# Mutating a minibinder against a Lachnospiraceae RNA polymerase sigma factor

Target sequence: MTFEEAYEKHYEDVYKVIYMRLLNRENTEDVVQETFIRAMKAWDSFDDSKASAKTWLCTIARNTMLNYIRSNKKHEQASFEEMNEAGFEPGVEDKELNKLTDEYAQEAYSILCKLEESDRELLIMRYIEELSYKEIALRVDSNEKAVAKKVERLLKKCREM

Starting binder: MLLEDDEEYEEIREEFKRLDAKALRQFFSENAEPLLEGDGRLQRRLFQEFLTPSQRELRELARRAMRVFVARTLSELYREIMGLD

Predicted complex (target, then binder):
Amino acid sequence: MTFEEAYEKHYEDVYKVIYMRLLNRENTEDVVQETFIRAMKAWDSFDDSKASAKTWLCTIARNTMLNYIRSNKKHEQASFEEMNEAGFEPGVEDKELNKLTDEYAQEAYSILCKLEESDRELLIMRYIEELSYKEIALRVDSNEKAVAKKVERLLKKCREM
Amino acid sequence: MLLEDDEEYEEIREEFKRLDAKALRQFFSENAEPLLEGDGRLQRRLFQEFLTPSQRELRELARRAMRVFVARTLSELYREIMGLD
């Protein structure tokens, strides 16, 4: 598999896991682009016997997103340059998403926005990244049973919202 | 390599239209650090234009398709949360 093949195959996978965490089109596009730049630089070190290309790319995406969030205030001035060129309106994607989505999509979006970050992350790992409870447990330094209970309580919490 | 102004950007953009995917990958790999540090705003625009699925006219279509993709993903998440089919 070449990098270009991985890019085309997994662009949507990377986009969705970032978007469901940031809930903002422009920030998502920035992080997705940086993710694939980092992946391209590191491509020769990718080992498909240790992880799938999807899992590897999503790991880079998460780390890239964390760095992006930490430096977000540094880049507000650079973002204004992009806004001037494109006529940027920070909430436009969210409004268009609401107009273009069905009721279920709108409810899921609302749930994600209301959740604390750790709860949102858990839903994304389980249902968007499609990680098993064992895989989640390894990532958050927990055990499979504790993760399963936490997911069950989180779903109940979401249903009562 | 940092790109400093719009004239330099346009000259390089026209040259990039002639390059194949391997040559573009090599260029962006060799210039990854400016792209990652934020100084490479114009280099990031080139990367988005030439390694994403769309040219200018097709980019808006791709963004519309991505909105549909996101909406489908959100709807599927809701069904998982609620235990629906």

All structures and binding outcomes here were computed, not measured.

## A21P

In the A21P variant, the predicted interaction with the target was strengthened. Ala21, in the binder's first helix, had only grazed target Glu4, whereas proline's ring rested against it. The binder also repositioned, with its Tyr9 gaining a hydrogen bond to target Glu12, so the benefit may not have been purely local. This variant became the baseline.

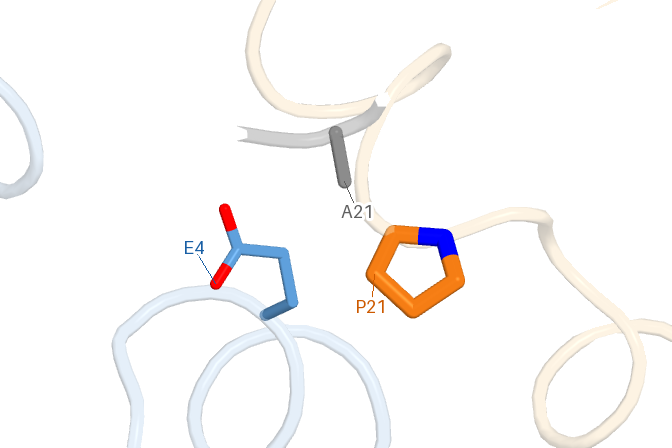
A21P beside target Glu4, with the old side chain gray, the new one orange and target residues blue. Dashes in these pictures mark polar contacts in a single prediction; the text counts only contacts that most of the models share.

## L24I and S75A

Predicted affinity improved with L24I and S75A. In helix 1, isoleucine kept leucine's contacts with target Glu4 and Tyr7. In helix 4, alanine skimmed target Asp102, Tyr104 and Ala105, as serine had. Alanine generally favors helices, but these unchanged contacts did not explain the gain, and neither mutation was tested alone. Both were carried forward.

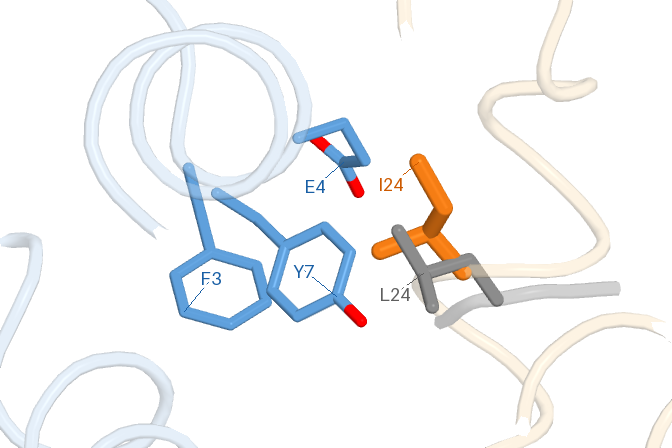
L24I with target Phe3, Glu4 and Tyr7.

## K17R

The K17R variant was expected to bind on par with the baseline. Both side chains are long and positive, and both only brushed target Glu8 from helix 1, so the swap probably offered little new. Lys17 stayed.

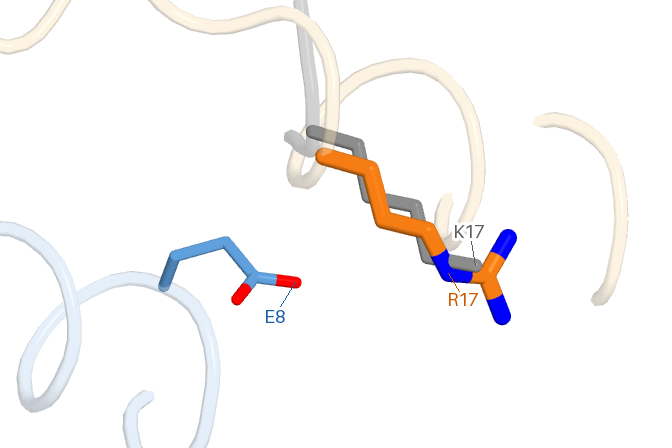
K17R near target Glu8.

## L19T and L74A

The prediction for L19T with L74A was a large loss. Threonine gave up Leu19's faint contact from helix 1 to target Tyr7. In helix 4, Leu74 had nestled among target Met20, Ala105, Ala108 and Tyr109, and alanine no longer reached Met20 or Ala108. Underfilling this hydrophobic patch was the likelier cause, although the pairing left that unproven. Both mutations were dropped.

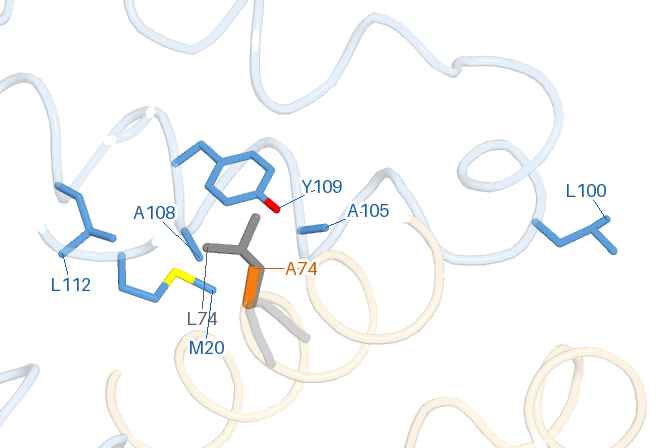
L74A among target Met20, Leu100, Ala105, Ala108, Tyr109 and Leu112.

## L2E and R79F

With L2E and R79F, the modeled binder gripped the target about as well as the baseline. Glutamate lost the slight contact that Leu2, in the N-terminal loop, had made with target Asp102. In helix 4, phenylalanine lay against target Tyr104 just as arginine had, suggesting that either a ring or a long side chain could cover it. Neither mutation was kept.

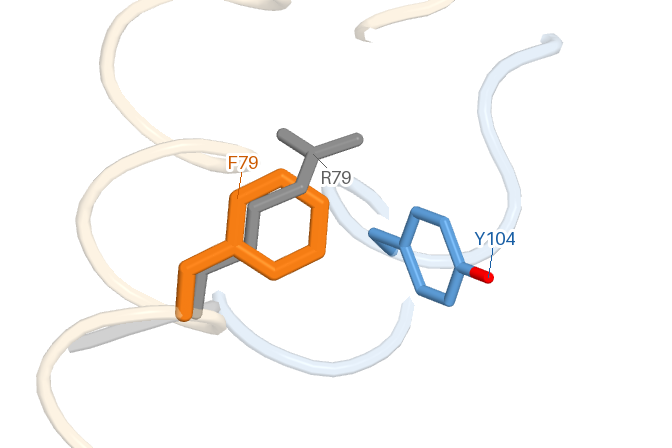
R79F against target Tyr104.

## F28V and A71Q

In the variant combining F28V and A71Q, the computed interaction was weakened. Phe28 in helix 1 had spanned target Phe3, Tyr7, Gln33, Phe36, Ile37 and Met40, and the smaller valine lost Gln33 and Phe36. In helix 4, Ala71 had hardly reached the target, while glutamine hydrogen-bonded to target Thr101 and the backbone of Thr101 and Asp102. The lost aromatic coverage may have outweighed those bonds. The baseline stood.

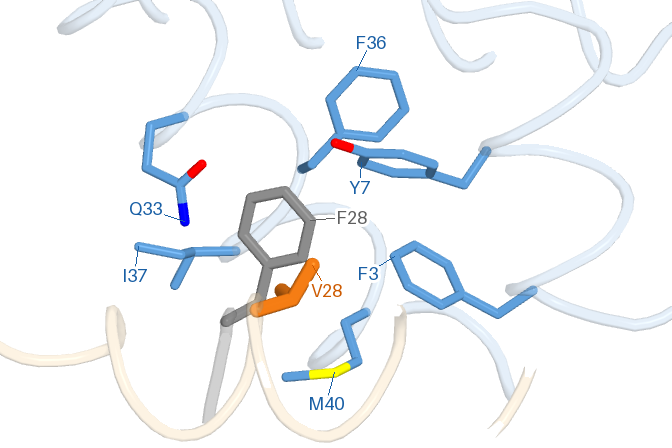
F28V with target Phe3, Tyr7, Gln33, Phe36, Ile37 and Met40.

## Y9Q

Predicted affinity worsened with Y9Q. Tyr9 in helix 1 had both leaned on target Glu12 and hydrogen-bonded to it. Glutamine can also donate hydrogen bonds, but it made no lasting contact, perhaps because it is shorter. A new salt bridge from binder Arg13 to Glu12 apparently did not compensate, and Tyr9 was retained.

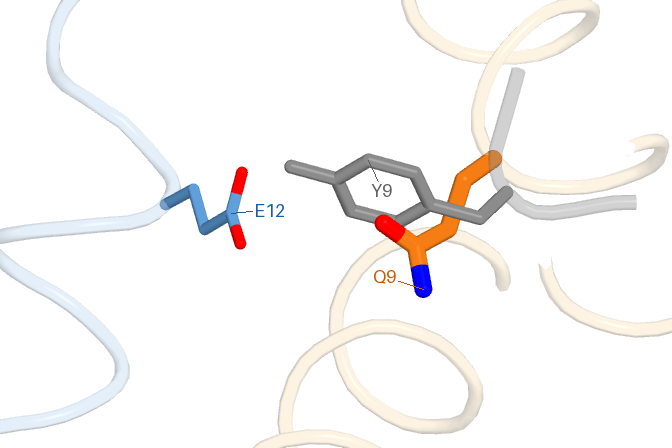
Y9Q near target Glu12.

## A23V

The A23V variant was expected to bind more strongly than the baseline. Neither alanine nor valine at this helix 1 position made a consistent target contact. Elsewhere, the backbone of binder Leu35 gained a hydrogen bond to target Glu34. Any effect was presumably indirect, and the contacts did not reveal how it arose. Val23 joined the baseline.

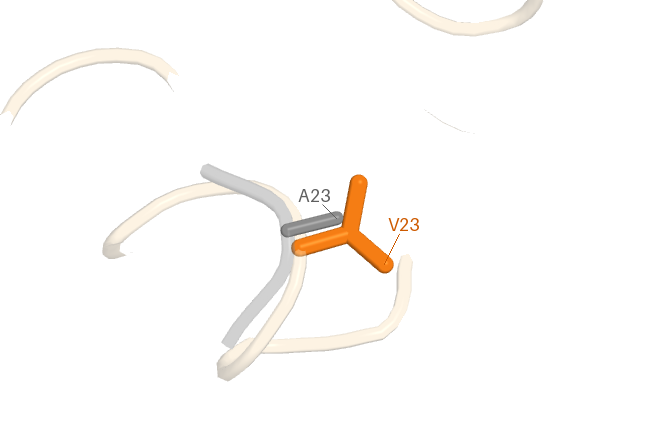
A23V, with no target residue close enough to draw.

## R41L and F69P

For R41L with F69P, the prediction was a loss. Arg41 in helix 3 had formed salt bridges with target Glu26 and Asp30 and a hydrogen bond with Asn27; leucine, unable to make these, touched target Tyr68 instead. Phe69 in helix 4 had covered target Tyr11 and Glu12, whereas proline only skirted Glu12 and Lys16. Proline also tends to disrupt a helix from within. Either mutation could have been responsible, and both were discarded.

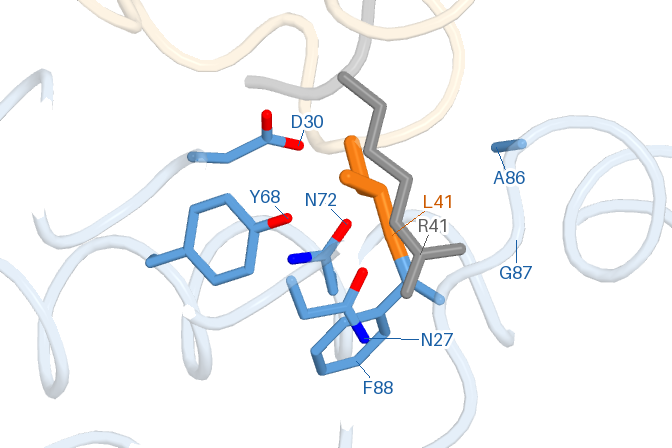
R41L with target Asn27, Asp30, Tyr68, Asn72, Ala86, Gly87 and Phe88, the old binder laid onto the new pose.

## V70I

With V70I, the modeled grip on the target was about the same. Val70 in helix 4 had touched target Tyr15 and Tyr19, and isoleucine kept only Tyr19. The extra carbon seemed to be tolerated without adding useful packing, so valine remained.

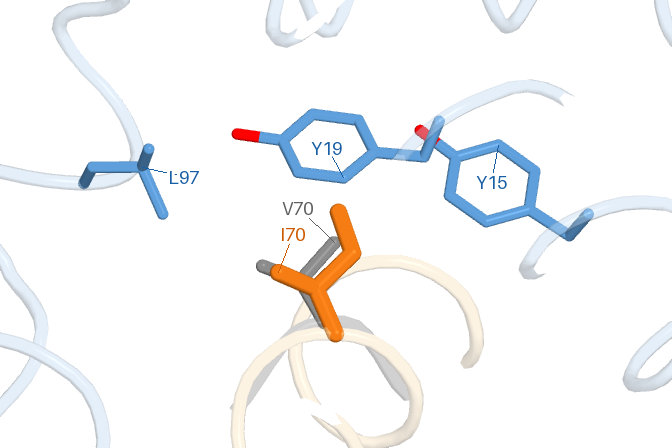
V70I with target Tyr15, Tyr19 and Leu97.

## F69Y

In the F69Y variant, the predicted interaction was preserved. Tyrosine sat against target Tyr11 and Glu12 as phenylalanine had, and its hydroxyl added no hydrogen bond to the target. Together with the earlier proline variant, this suggested that an aromatic ring suited this helix 4 position. Phe69 stayed.

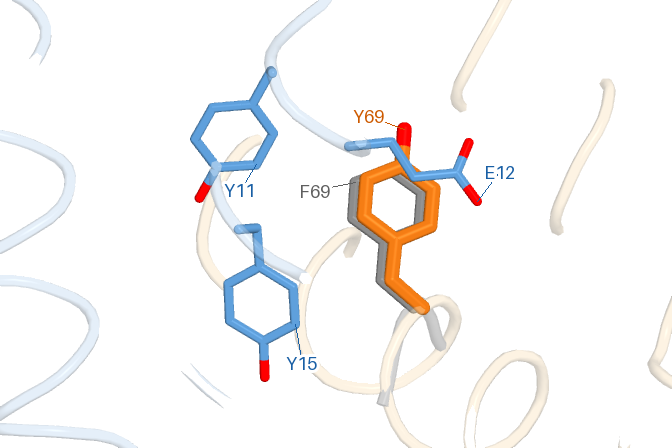
F69Y with target Tyr11, Glu12 and Tyr15.

## R64E and A71Q

Predicted affinity improved with R64E and A71Q, both in helix 4. Arg64 had made no stable target contact, but glutamate formed a salt bridge with target Arg25, which also lay near the binder's positive Arg63. Replacing the marginal Ala71, glutamine lay along target Leu100, Asp102 and Ala105 and hydrogen-bonded to Thr101, including its backbone.

The binder also moved, losing Tyr9's hold on target Glu12 while its Arg13 formed a salt bridge there. Because A71Q had also appeared in a weaker variant and was never tested alone, the credit could not be divided. Both mutations entered the baseline.

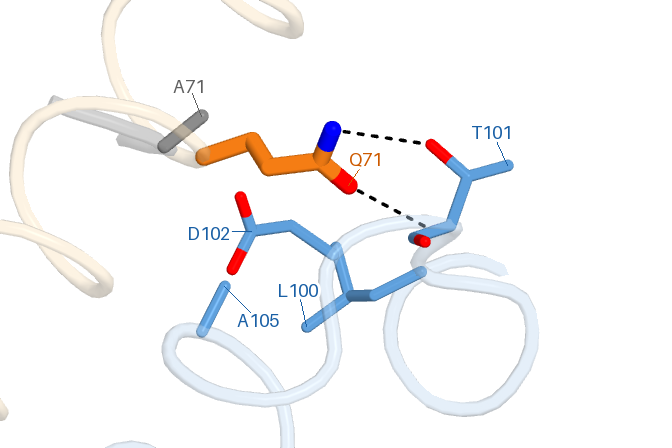
A71Q with target Leu100, Thr101, Asp102 and Ala105.

## L3F

The L3F variant was expected to bind far more weakly than the baseline. Neither side chain in this N-terminal loop position engaged the target consistently, so local contacts offered no explanation. The binder did settle differently, losing the salt bridge between its Arg13 and target Glu12. Leu3 was kept.

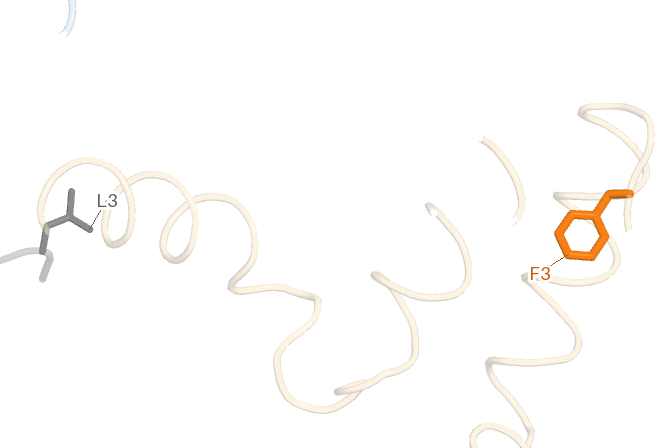
L3F, with the old binder laid onto the new pose and no target residue close enough to draw.

## T73V

The prediction for T73V was a loss. Thr73 in helix 4 had touched target Lys16 and Met20, while valine kept only Met20. The two side chains are similar in shape, so threonine's hydroxyl may have better suited the polar surroundings of the lysine. Threonine was retained.

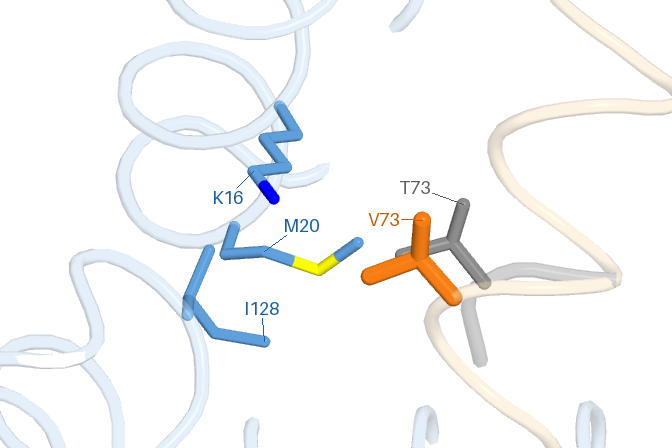
T73V with target Lys16, Met20 and Ile128.

## E80S

With E80S, the modeled binder gripped the target far less well. Serine, like Glu80 in helix 4, still touched target Tyr127, so that contact did not explain the drop. The binder's placement changed, and distant contacts disappeared, including the salt bridge from its Arg13 to target Glu12. Glutamate's length, charge or greater helix propensity may have helped maintain the arrangement. The mutation was rejected.

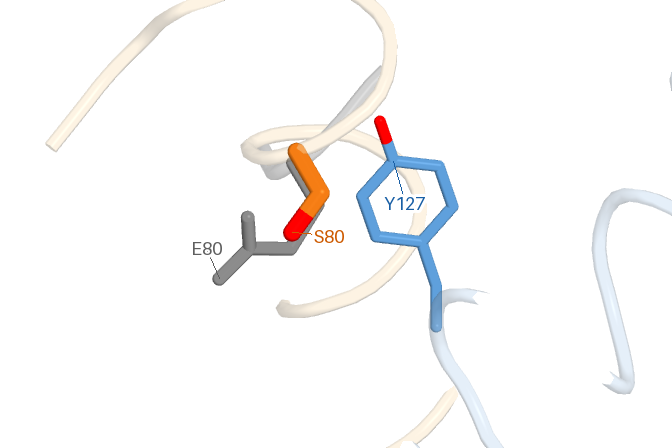
E80S beside target Tyr127.

## The final design

The best design carried A21P, A23V, L24I, R64E, A71Q and S75A. It was predicted to bind far better than the starting binder, with a confidently modeled interface.

Final binder: MLLEDDEEYEEIREEFKRLDPKVIRQFFSENAEPLLEGDGRLQRRLFQEFLTPSQRELRELAREAMRVFVQRTLAELYREIMGLD

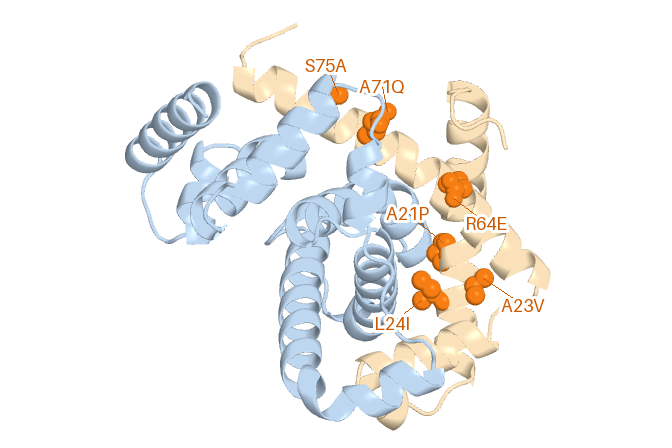
The final complex, with the target pale blue, the binder pale orange and side chains that differ from the start as orange spheres.

## What this target wants from a binder

The predictions favored substantial hydrophobic side chains on two surfaces. From helix 4, binder Leu74 filled the patch around target Met20, Ala105, Ala108 and Tyr109, while the untested Leu77, Tyr78 and Ile81 extended coverage to target Leu112, Tyr104 and Ile111. From helix 1, binder Pro21, Ile24 and Phe28 together covered target Phe3, Tyr7, Ile37 and Met40.

Around these surfaces, the models favored an aromatic ring at binder position 69, threonine at 73 and glutamate at 80. They also favored, as a pair, Glu64 opposite target Arg25 and Gln71 bonding to target Thr101. Positive binder residues, including Arg13 and Arg44, complemented target Glu12, Asp30 and Glu34.

The predictions argued against shrinking binder Leu74 or Phe28, removing Arg41's charge or placing proline at 69, although each was tested only alongside another mutation. Glutamine at 9 and phenylalanine at 3 were each disfavored alone. Positions 3 and 23 showed that even residues away from the interface could change predicted binding.